# Designing a minibinder against an ArpU family regulator

The target is the ArpU family phage packaging/lysis transcriptional regulator from Brevibacillus.

Target sequence: MSTQEQAEKGIDQLFPRLQLSETKNEWKARQIERALQYSLDETERKIIGKKYLNPVRVSDIDVYLDLGLTKDQYYPKKKEAIFQIATALRII

Starting minibinder: PGKKEAAERIREELEEFLEEYPELEEAIRRAISEAEELAEEIEAGNEDIKWLIDKLELEVLEVVIKAGFINLESARLLYERAMAYVRVLRQ

Every structure and binding outcome discussed here is a computer prediction rather than a measurement.

## 1. K55L and E57V

Consider changing the binder's K to L at position 55 and E to V at position 57. Does this raise, lower or preserve predicted binding? It lowers it, so the starting design stays.

On the binder's third helix, K55 rests against target Y75, and E57 forms a salt bridge with target K79. Valine cannot pair with that positive charge, which may be why the variant finds no reliable placement, though L55 could also contribute.

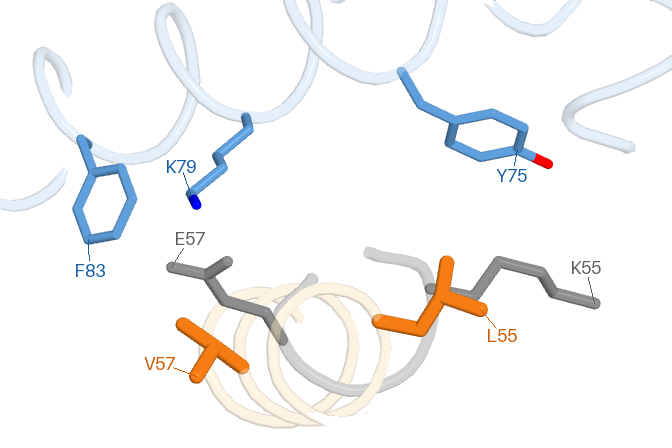
E57V and K55L near target Y75, K79 and F83, with old side chains gray, new ones orange and target residues blue. Here and below, any dashes link polar atoms that lie close in one sampled model; the text goes by what most predictions agree on, which may be fewer bonds.

## 2. L61K, R76Y and R90K

Should a binder with L to K at position 61, R to Y at position 76 and R to K at position 90 be considered a gain-of-binding variant? No, it is predicted to lose binding.

Binder L61 originally touches target I82, while binder R76, on helix 4, hydrogen-bonds to the backbone of target R90 and I91. The substitutions plausibly disturb both contacts, and the docking becomes uncertain. Lysine at binder position 90 also retains a positive charge where the arginine lies near target K79.

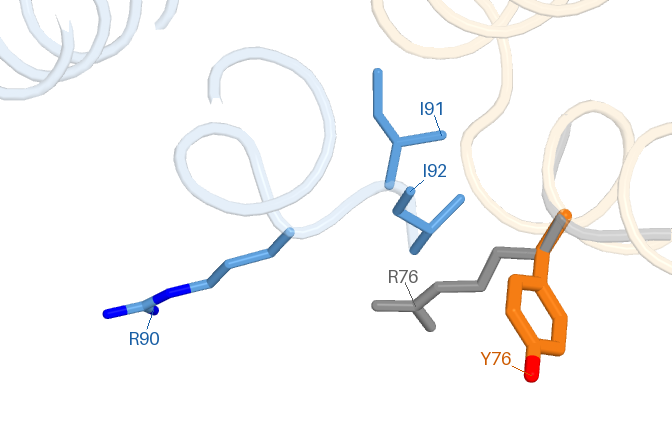
R76Y, overlaid on the earlier pose, beside target R90, I91 and I92.

## 3. E57K, I65V and F69N

Can you say whether E to K at position 57, I to V at position 65 and F to N at position 69 raise binding? They don't; predicted binding falls.

Lysine at 57 would face target K79 with a like charge. Valine shortens the side chain that meets target A86 and I91, and asparagine removes the ring lying against target L18, K28 and L89. Any of these could explain why no clear binding mode emerges.

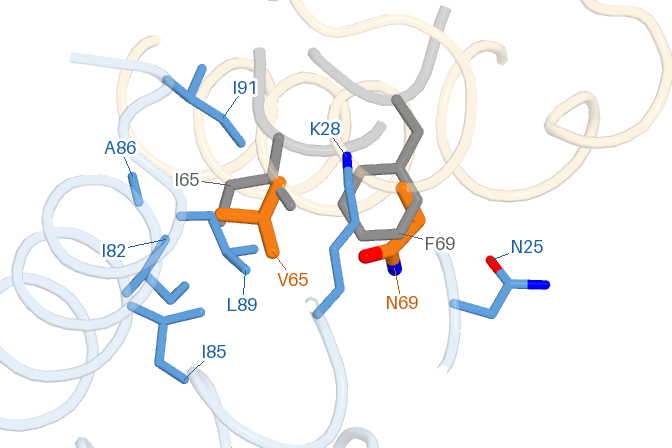
F69N and I65V with target K28, A86, L89 and I91.

## 4. L61T and E62Y

Is there any binding benefit from L to T at position 61 with E to Y at position 62? None. The pair is a predicted liability.

In the starting design, L61 meets target I82 and E62 meets target Y52. Threonine offers less nonpolar surface than leucine, and tyrosine may be too bulky at 62, but the variant's position is too uncertain to check either idea.

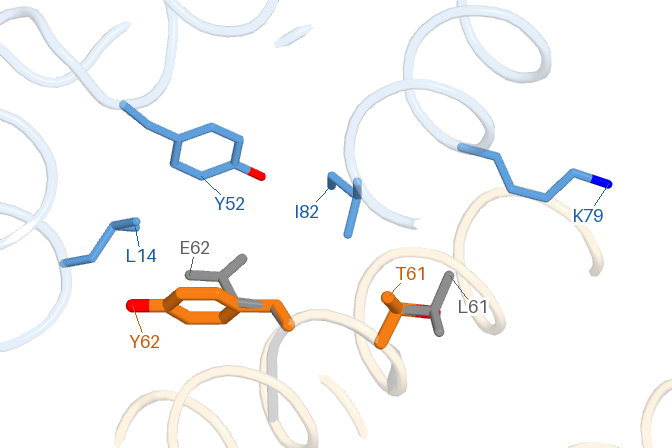
E62Y and L61T, overlaid on the earlier pose, near target Y52 and I82.

## 5. K50L and F69Y

Do K to L at position 50 and F to Y at position 69 strengthen binding? Yes, predicted binding is far stronger, and both carry forward in the best design so far.

Binder K50 only grazes target P76, and L50 makes no lasting contact. The ring at 69 trades target L18, K28 and L89 for F15 and I91. Elsewhere, binder D48 gains a salt bridge to target K71 while nearing the like-charged D72, and binder D54 replaces L58 against target Y75. This suggests a modest reseating of the binder, for which neither substitution alone can take credit.

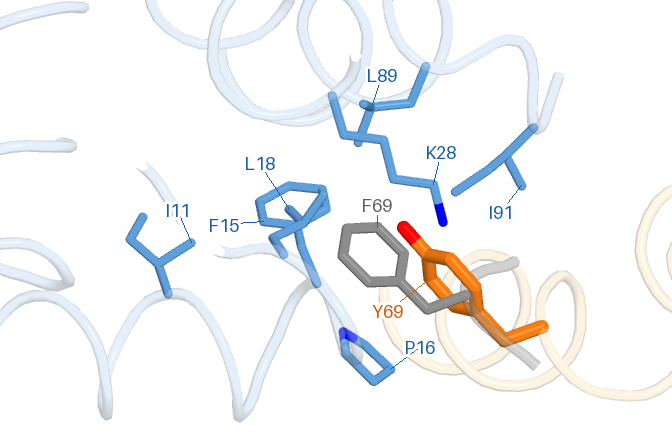
F69Y among target F15, L18, K28, L89 and I91.

## 6. E57D and L61D

Consider E to D at position 57 and L to D at position 61. Is predicted binding raised, lowered or preserved? It drops far below the best design so far.

Binder E57 pairs with target K79, and L61 now lies against target F83. Aspartate keeps the charge at 57 but shortens its reach. At 61 it would press a charge against a hydrophobic surface, a likely cost. No dependable complex results.

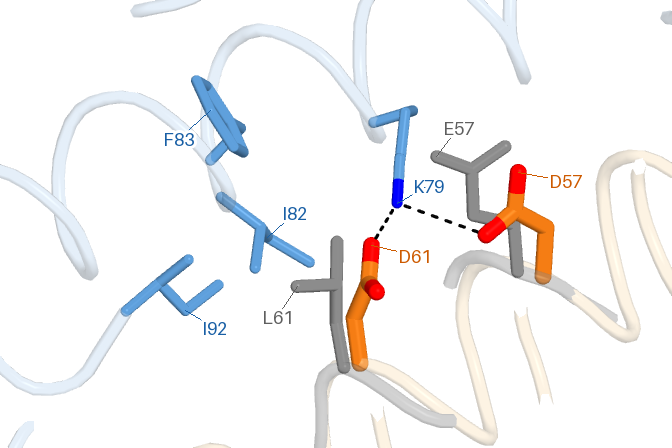
L61D and E57D facing target K79, I82 and F83.

## 7. L61V and R76K

Should L to V at position 61 with R to K at position 76 count as a gain? No, this design loses much of its predicted binding.

Both substitutions are conservative, yet the binder no longer settles clearly. Valine may fall short of target F83, and lysine's single amine may not reproduce arginine's hydrogen bonds to the backbone of target R90 and I91.

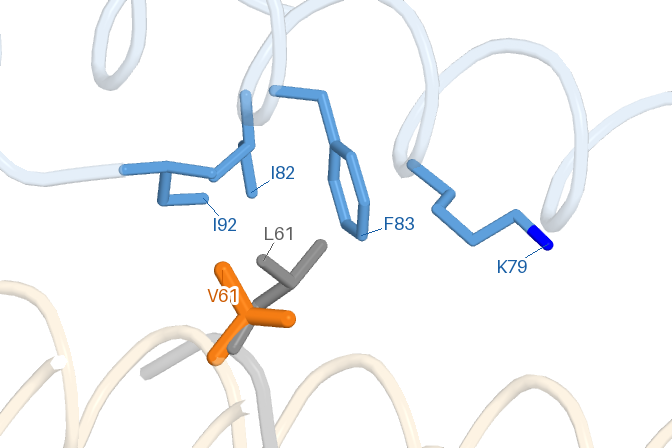
L61V beside target K79, I82, F83 and I92.

## 8. E57L and Y69F

Would you say that E to L at position 57 and Y to F at position 69 raise binding? They don't; they lower it sharply in the prediction.

Leucine gives up the salt bridge to target K79, while phenylalanine removes only the hydroxyl from the ring touching target F15 and I91. The lost charge is the more drastic chemical change, but without a trustworthy docking the blame cannot be divided.

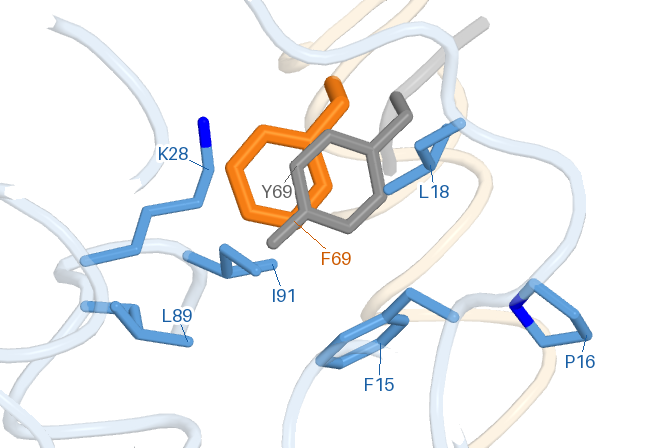
Y69F near target F15, K28, L89 and I91.

## 9. V64M and I65L

Does any benefit come from V to M at position 64 and I to L at position 65? None. Together they are a large predicted liability.

Methionine makes fuller contact with target I91 and I92, which valine merely brushes. However, binder I65 fits against target F15, A86 and I91, whereas leucine keeps only I91. The salt bridge from binder D48 to target K71 also disappears. Shape seems to matter at 65, since these isomers differ only in branching.

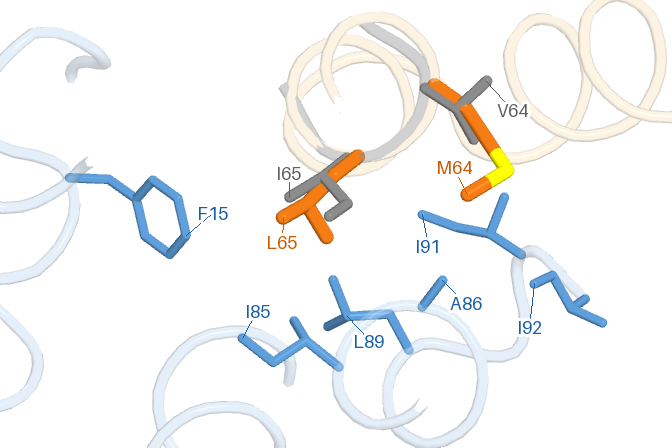
I65L and V64M near target F15, A86, I91 and I92, with the old binder overlaid on the new pose.

## 10. W51V and Y69E

Do W to V at position 51 and Y to E at position 69 strengthen binding? No, predicted binding stays about the same, and neither is kept.

Valine retains tryptophan's contacts with target K71 and Y75 and adds D72. Glutamate leaves target F15 and I91 for a salt bridge with K28. Binder D48 loses both its attraction to target K71 and its unfavorable closeness to D72. These trades may roughly cancel, suggesting that neither position strictly needs a ring.

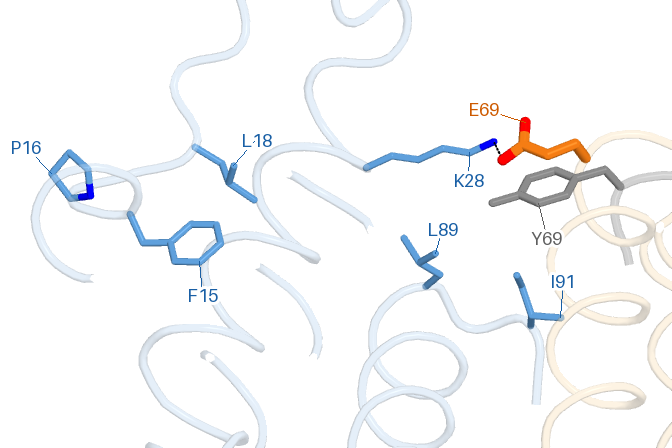
Y69E with target F15, K28, L89 and I91.

## 11. I65R and K66E

Take I to R at position 65 and K to E at position 66. Do they raise, lower or preserve binding? They lower predicted binding greatly.

Binder K66 hardly reaches target L14, but I65 occupies the nonpolar patch of target F15, A86 and I91. A long, charged arginine probably suits that patch poorly, although the charge reversal at 66 may also help unsettle the complex.

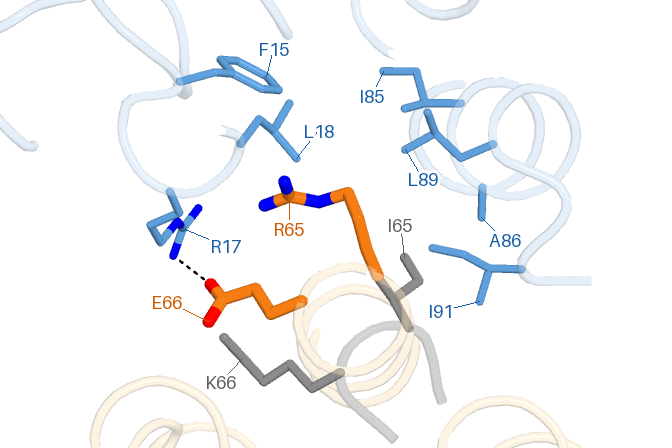
I65R and K66E near target F15, R17, A86 and I91.

## 12. L61A, R76W and R90W

Is a binder with L to A at position 61 and R to W at positions 76 and 90 a gain-of-binding variant? No, its predicted loss is large.

Replacing binder R90 removes a like charge near target K79. Any relief is apparently outweighed: alanine lacks leucine's reach toward target F83, and tryptophan at 76 is unlikely to copy arginine's bonds to the target backbone. The resulting placement is unreliable.

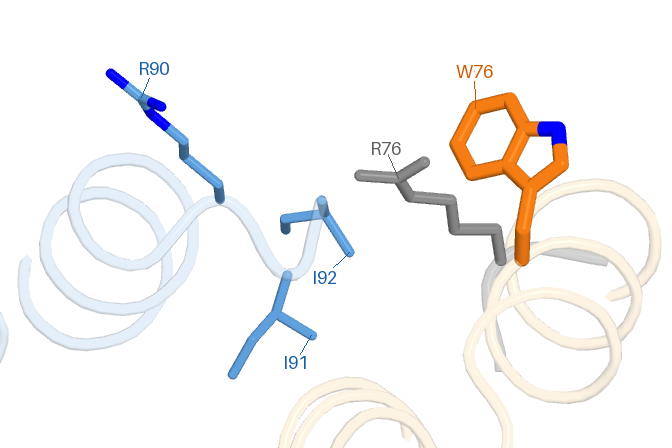
R76W, overlaid on the earlier pose, beside target R90, I91 and I92.

## 13. E62I, V64M and R76W

Can you tell whether E to I at position 62, V to M at position 64 and R to W at position 76 raise binding? They don't; modelled binding is far weaker.

Binder E62 touches target L14 and hydrogen-bonds to Y52, a bond isoleucine's side chain cannot make. Tryptophan again threatens the bonds to target R90 and I91. Extra bulk at 64, beside target I91 and I92, does not appear to compensate, and no convincing arrangement is found.

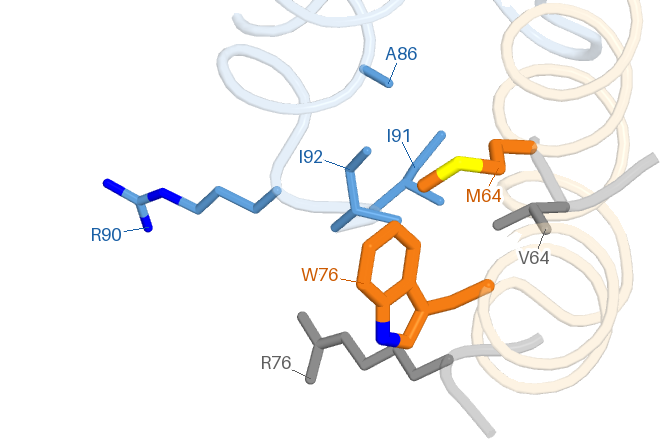
R76W and V64M, overlaid on the earlier pose, near target A86, R90, I91 and I92.

## 14. K66N, Y69W and R76Y

Is there any benefit from K to N at position 66, Y to W at position 69 and R to Y at position 76? None. They carry a heavy predicted cost.

Binder K66 has only a glancing contact with target L14 to lose. Tryptophan might crowd target F15 and I91, and tyrosine removes the arginine that holds the target backbone. With the docking unresolved, these remain possibilities.

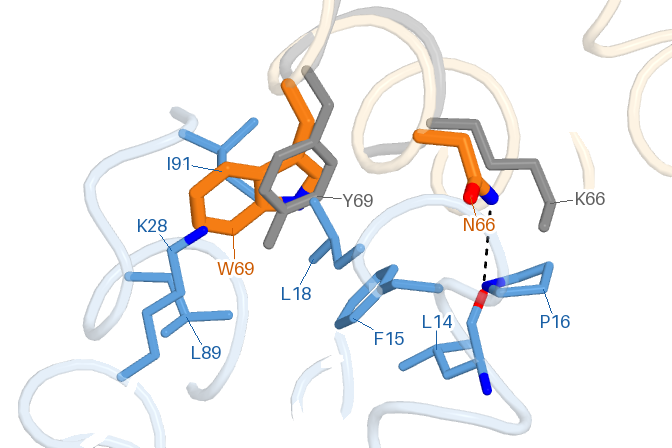
Y69W and K66N among target L14, F15, K28 and I91.

## 15. W51D and I65T

Do W to D at position 51 and I to T at position 65 strengthen binding? No, it is predicted to become much weaker.

Aspartate loses tryptophan's hold on target K71 and Y75. Threonine only skims target I82, I85, A86, L89 and I91, whereas isoleucine sits against F15, A86 and I91. Binder D48 and D54 also release target K71 and Y75, respectively. New contacts appear, including a salt bridge from binder E26 to target R57, but they seem unable to replace the lost nonpolar packing.

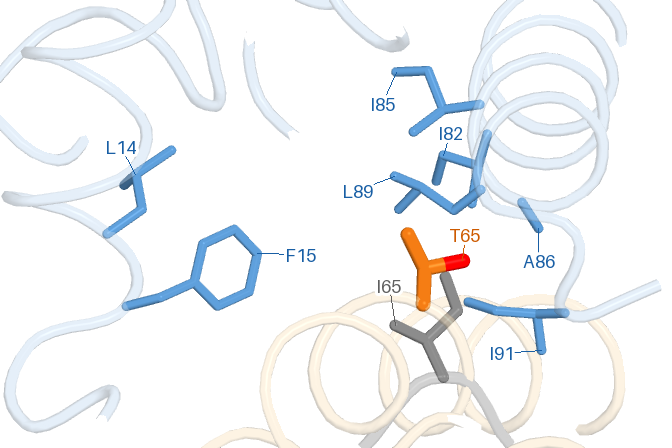
I65T beside target I82, I85, A86, L89 and I91.

## 16. D54E, K55A and Y69G

Consider D to E at position 54, K to A at position 55 and Y to G at position 69. Does predicted binding rise, fall or hold? It falls steeply.

Binder D54 touches target Y75 and P76 and pairs with K79, so added length could spoil its fit. Alanine trims another contact with Y75. Glycine removes the ring against target F15 and I91 and tends to loosen helices. The variant has no well-defined placement to distinguish these effects.

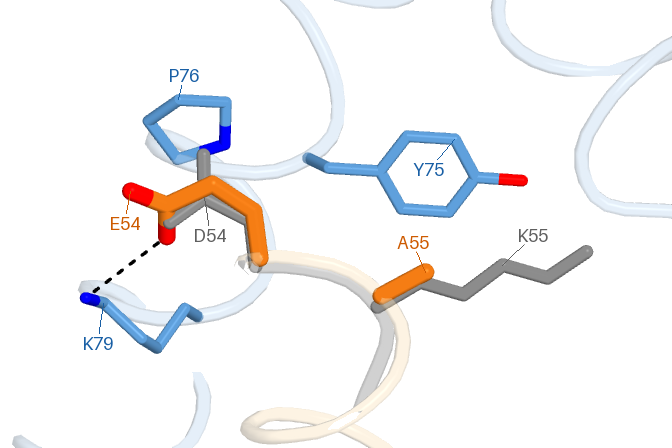
D54E and K55A facing target Y75, P76 and K79.

## 17. D48Q and W51Q

Should D to Q at position 48 with W to Q at position 51 be counted as a gain? No, computed binding is far worse.

Binder D48, in a loop, pairs with target K71 but sits near the like-charged D72. Neutral glutamine would remove both effects. At 51 it offers a polar amide where a broad ring covers target K71 and Y75, perhaps explaining the uncertain docking.

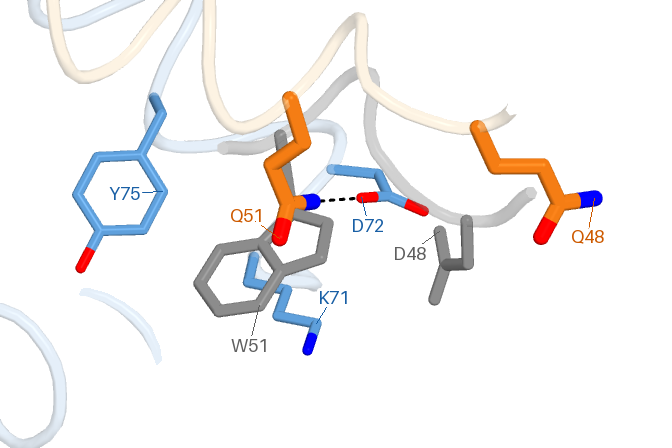
W51Q and D48Q near target K71, D72 and Y75.

## 18. W51R, D54M and R76T

Would you say that W to R at position 51, D to M at position 54 and R to T at position 76 raise binding? They don't; expected binding is much lower.

Arginine would bring positive charge toward target K71, methionine cannot keep the salt bridge to target K79, and threonine is probably too short to reach the backbone of target R90 and I91. The binder finds no secure position.

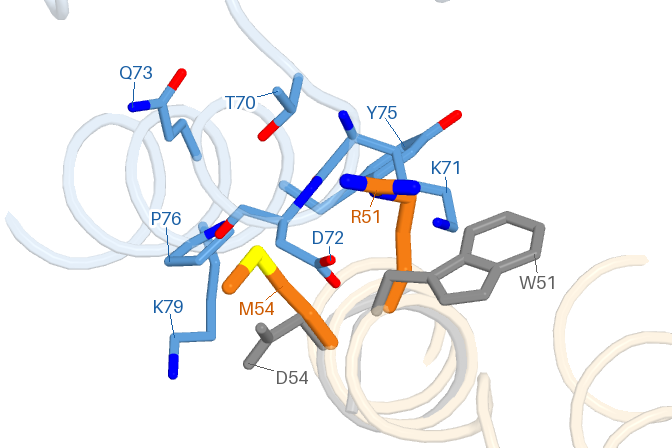
W51R and D54M, overlaid on the earlier pose, near target K71, Y75, P76 and K79.

## 19. E34V, Y69F and L77G

Is there any binding benefit from E to V at position 34, Y to F at position 69 and L to G at position 77? Yes, a large predicted benefit, and all three are kept.

Phenylalanine lies against target K28, L89 and I91, where tyrosine meets F15 and I91. Positions 34, on helix 2, and 77, on helix 4, make no persistent target contact before or after. Meanwhile, binder L58 loses target I82, and binder E59 approaches the like-charged target D60. These contacts do not explain so large a gain; altered packing among the binder's own helices is one possibility.

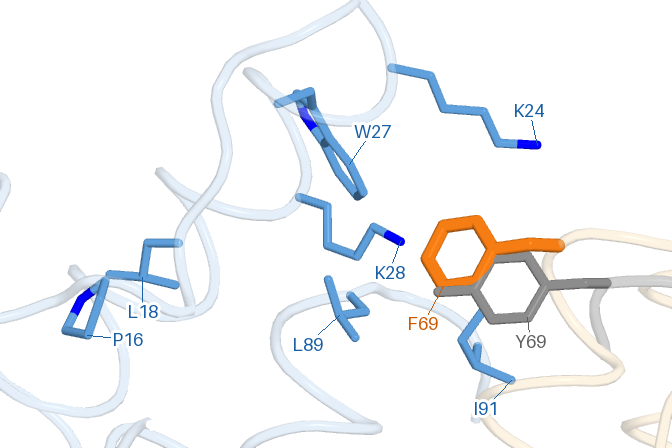
Y69F among target L18, W27, K28, L89 and I91.

## What the predictions favor

Design 19 is the best overall: PGKKEAAERIREELEEFLEEYPELEEAIRRAISVAEELAEEIEAGNEDILWLIDKLELEVLEVVIKAGFINLESARGLYERAMAYVRVLRQ

Its predicted binding is far better than the start's, and its interface is modelled with confidence. With F69 restored, it differs only by E to V at position 34, K to L at position 50 and L to G at position 77, none of which steadily touches the target.

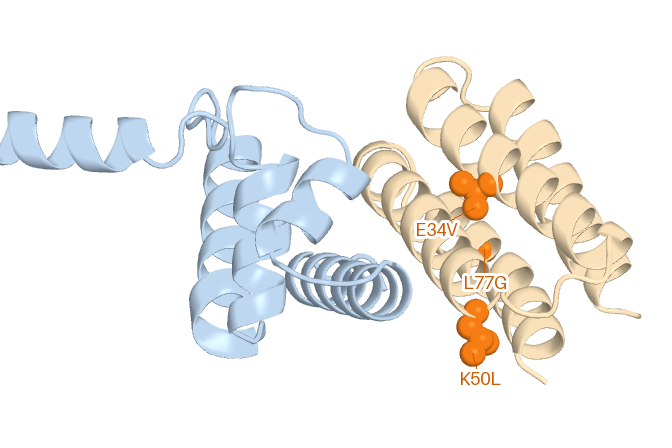
The final complex, with the target pale blue, the binder pale orange and side chains that differ from the start as orange spheres.

What, then, does this target want? Because substitutions always come in groups here, the preferences of single positions are inferred. The predictions favor a nonpolar stripe along binder helix 3: L58 against target K78 and K79, L61 against I82 and F83, I65 against A86, and F69 against K28, L89 and I91. On helix 4, binder L72 and Y79 cover target I91 and I92.

Around that core, they favor acidic binder residues at 54 and 57 near target K79, binder E62 bonding to target Y52, and binder R76 holding the backbone of target R90 and I91. There is some latitude at 51, beside target K71 and Y75, and at 69: valine and glutamate, respectively, are tolerated together.

The designs that fare poorly in the predictions show what to avoid: shrinking L61 or making it polar, reshaping I65, putting a polar or charged side chain at 51, and replacing E57 or R76, even with a residue of the same charge.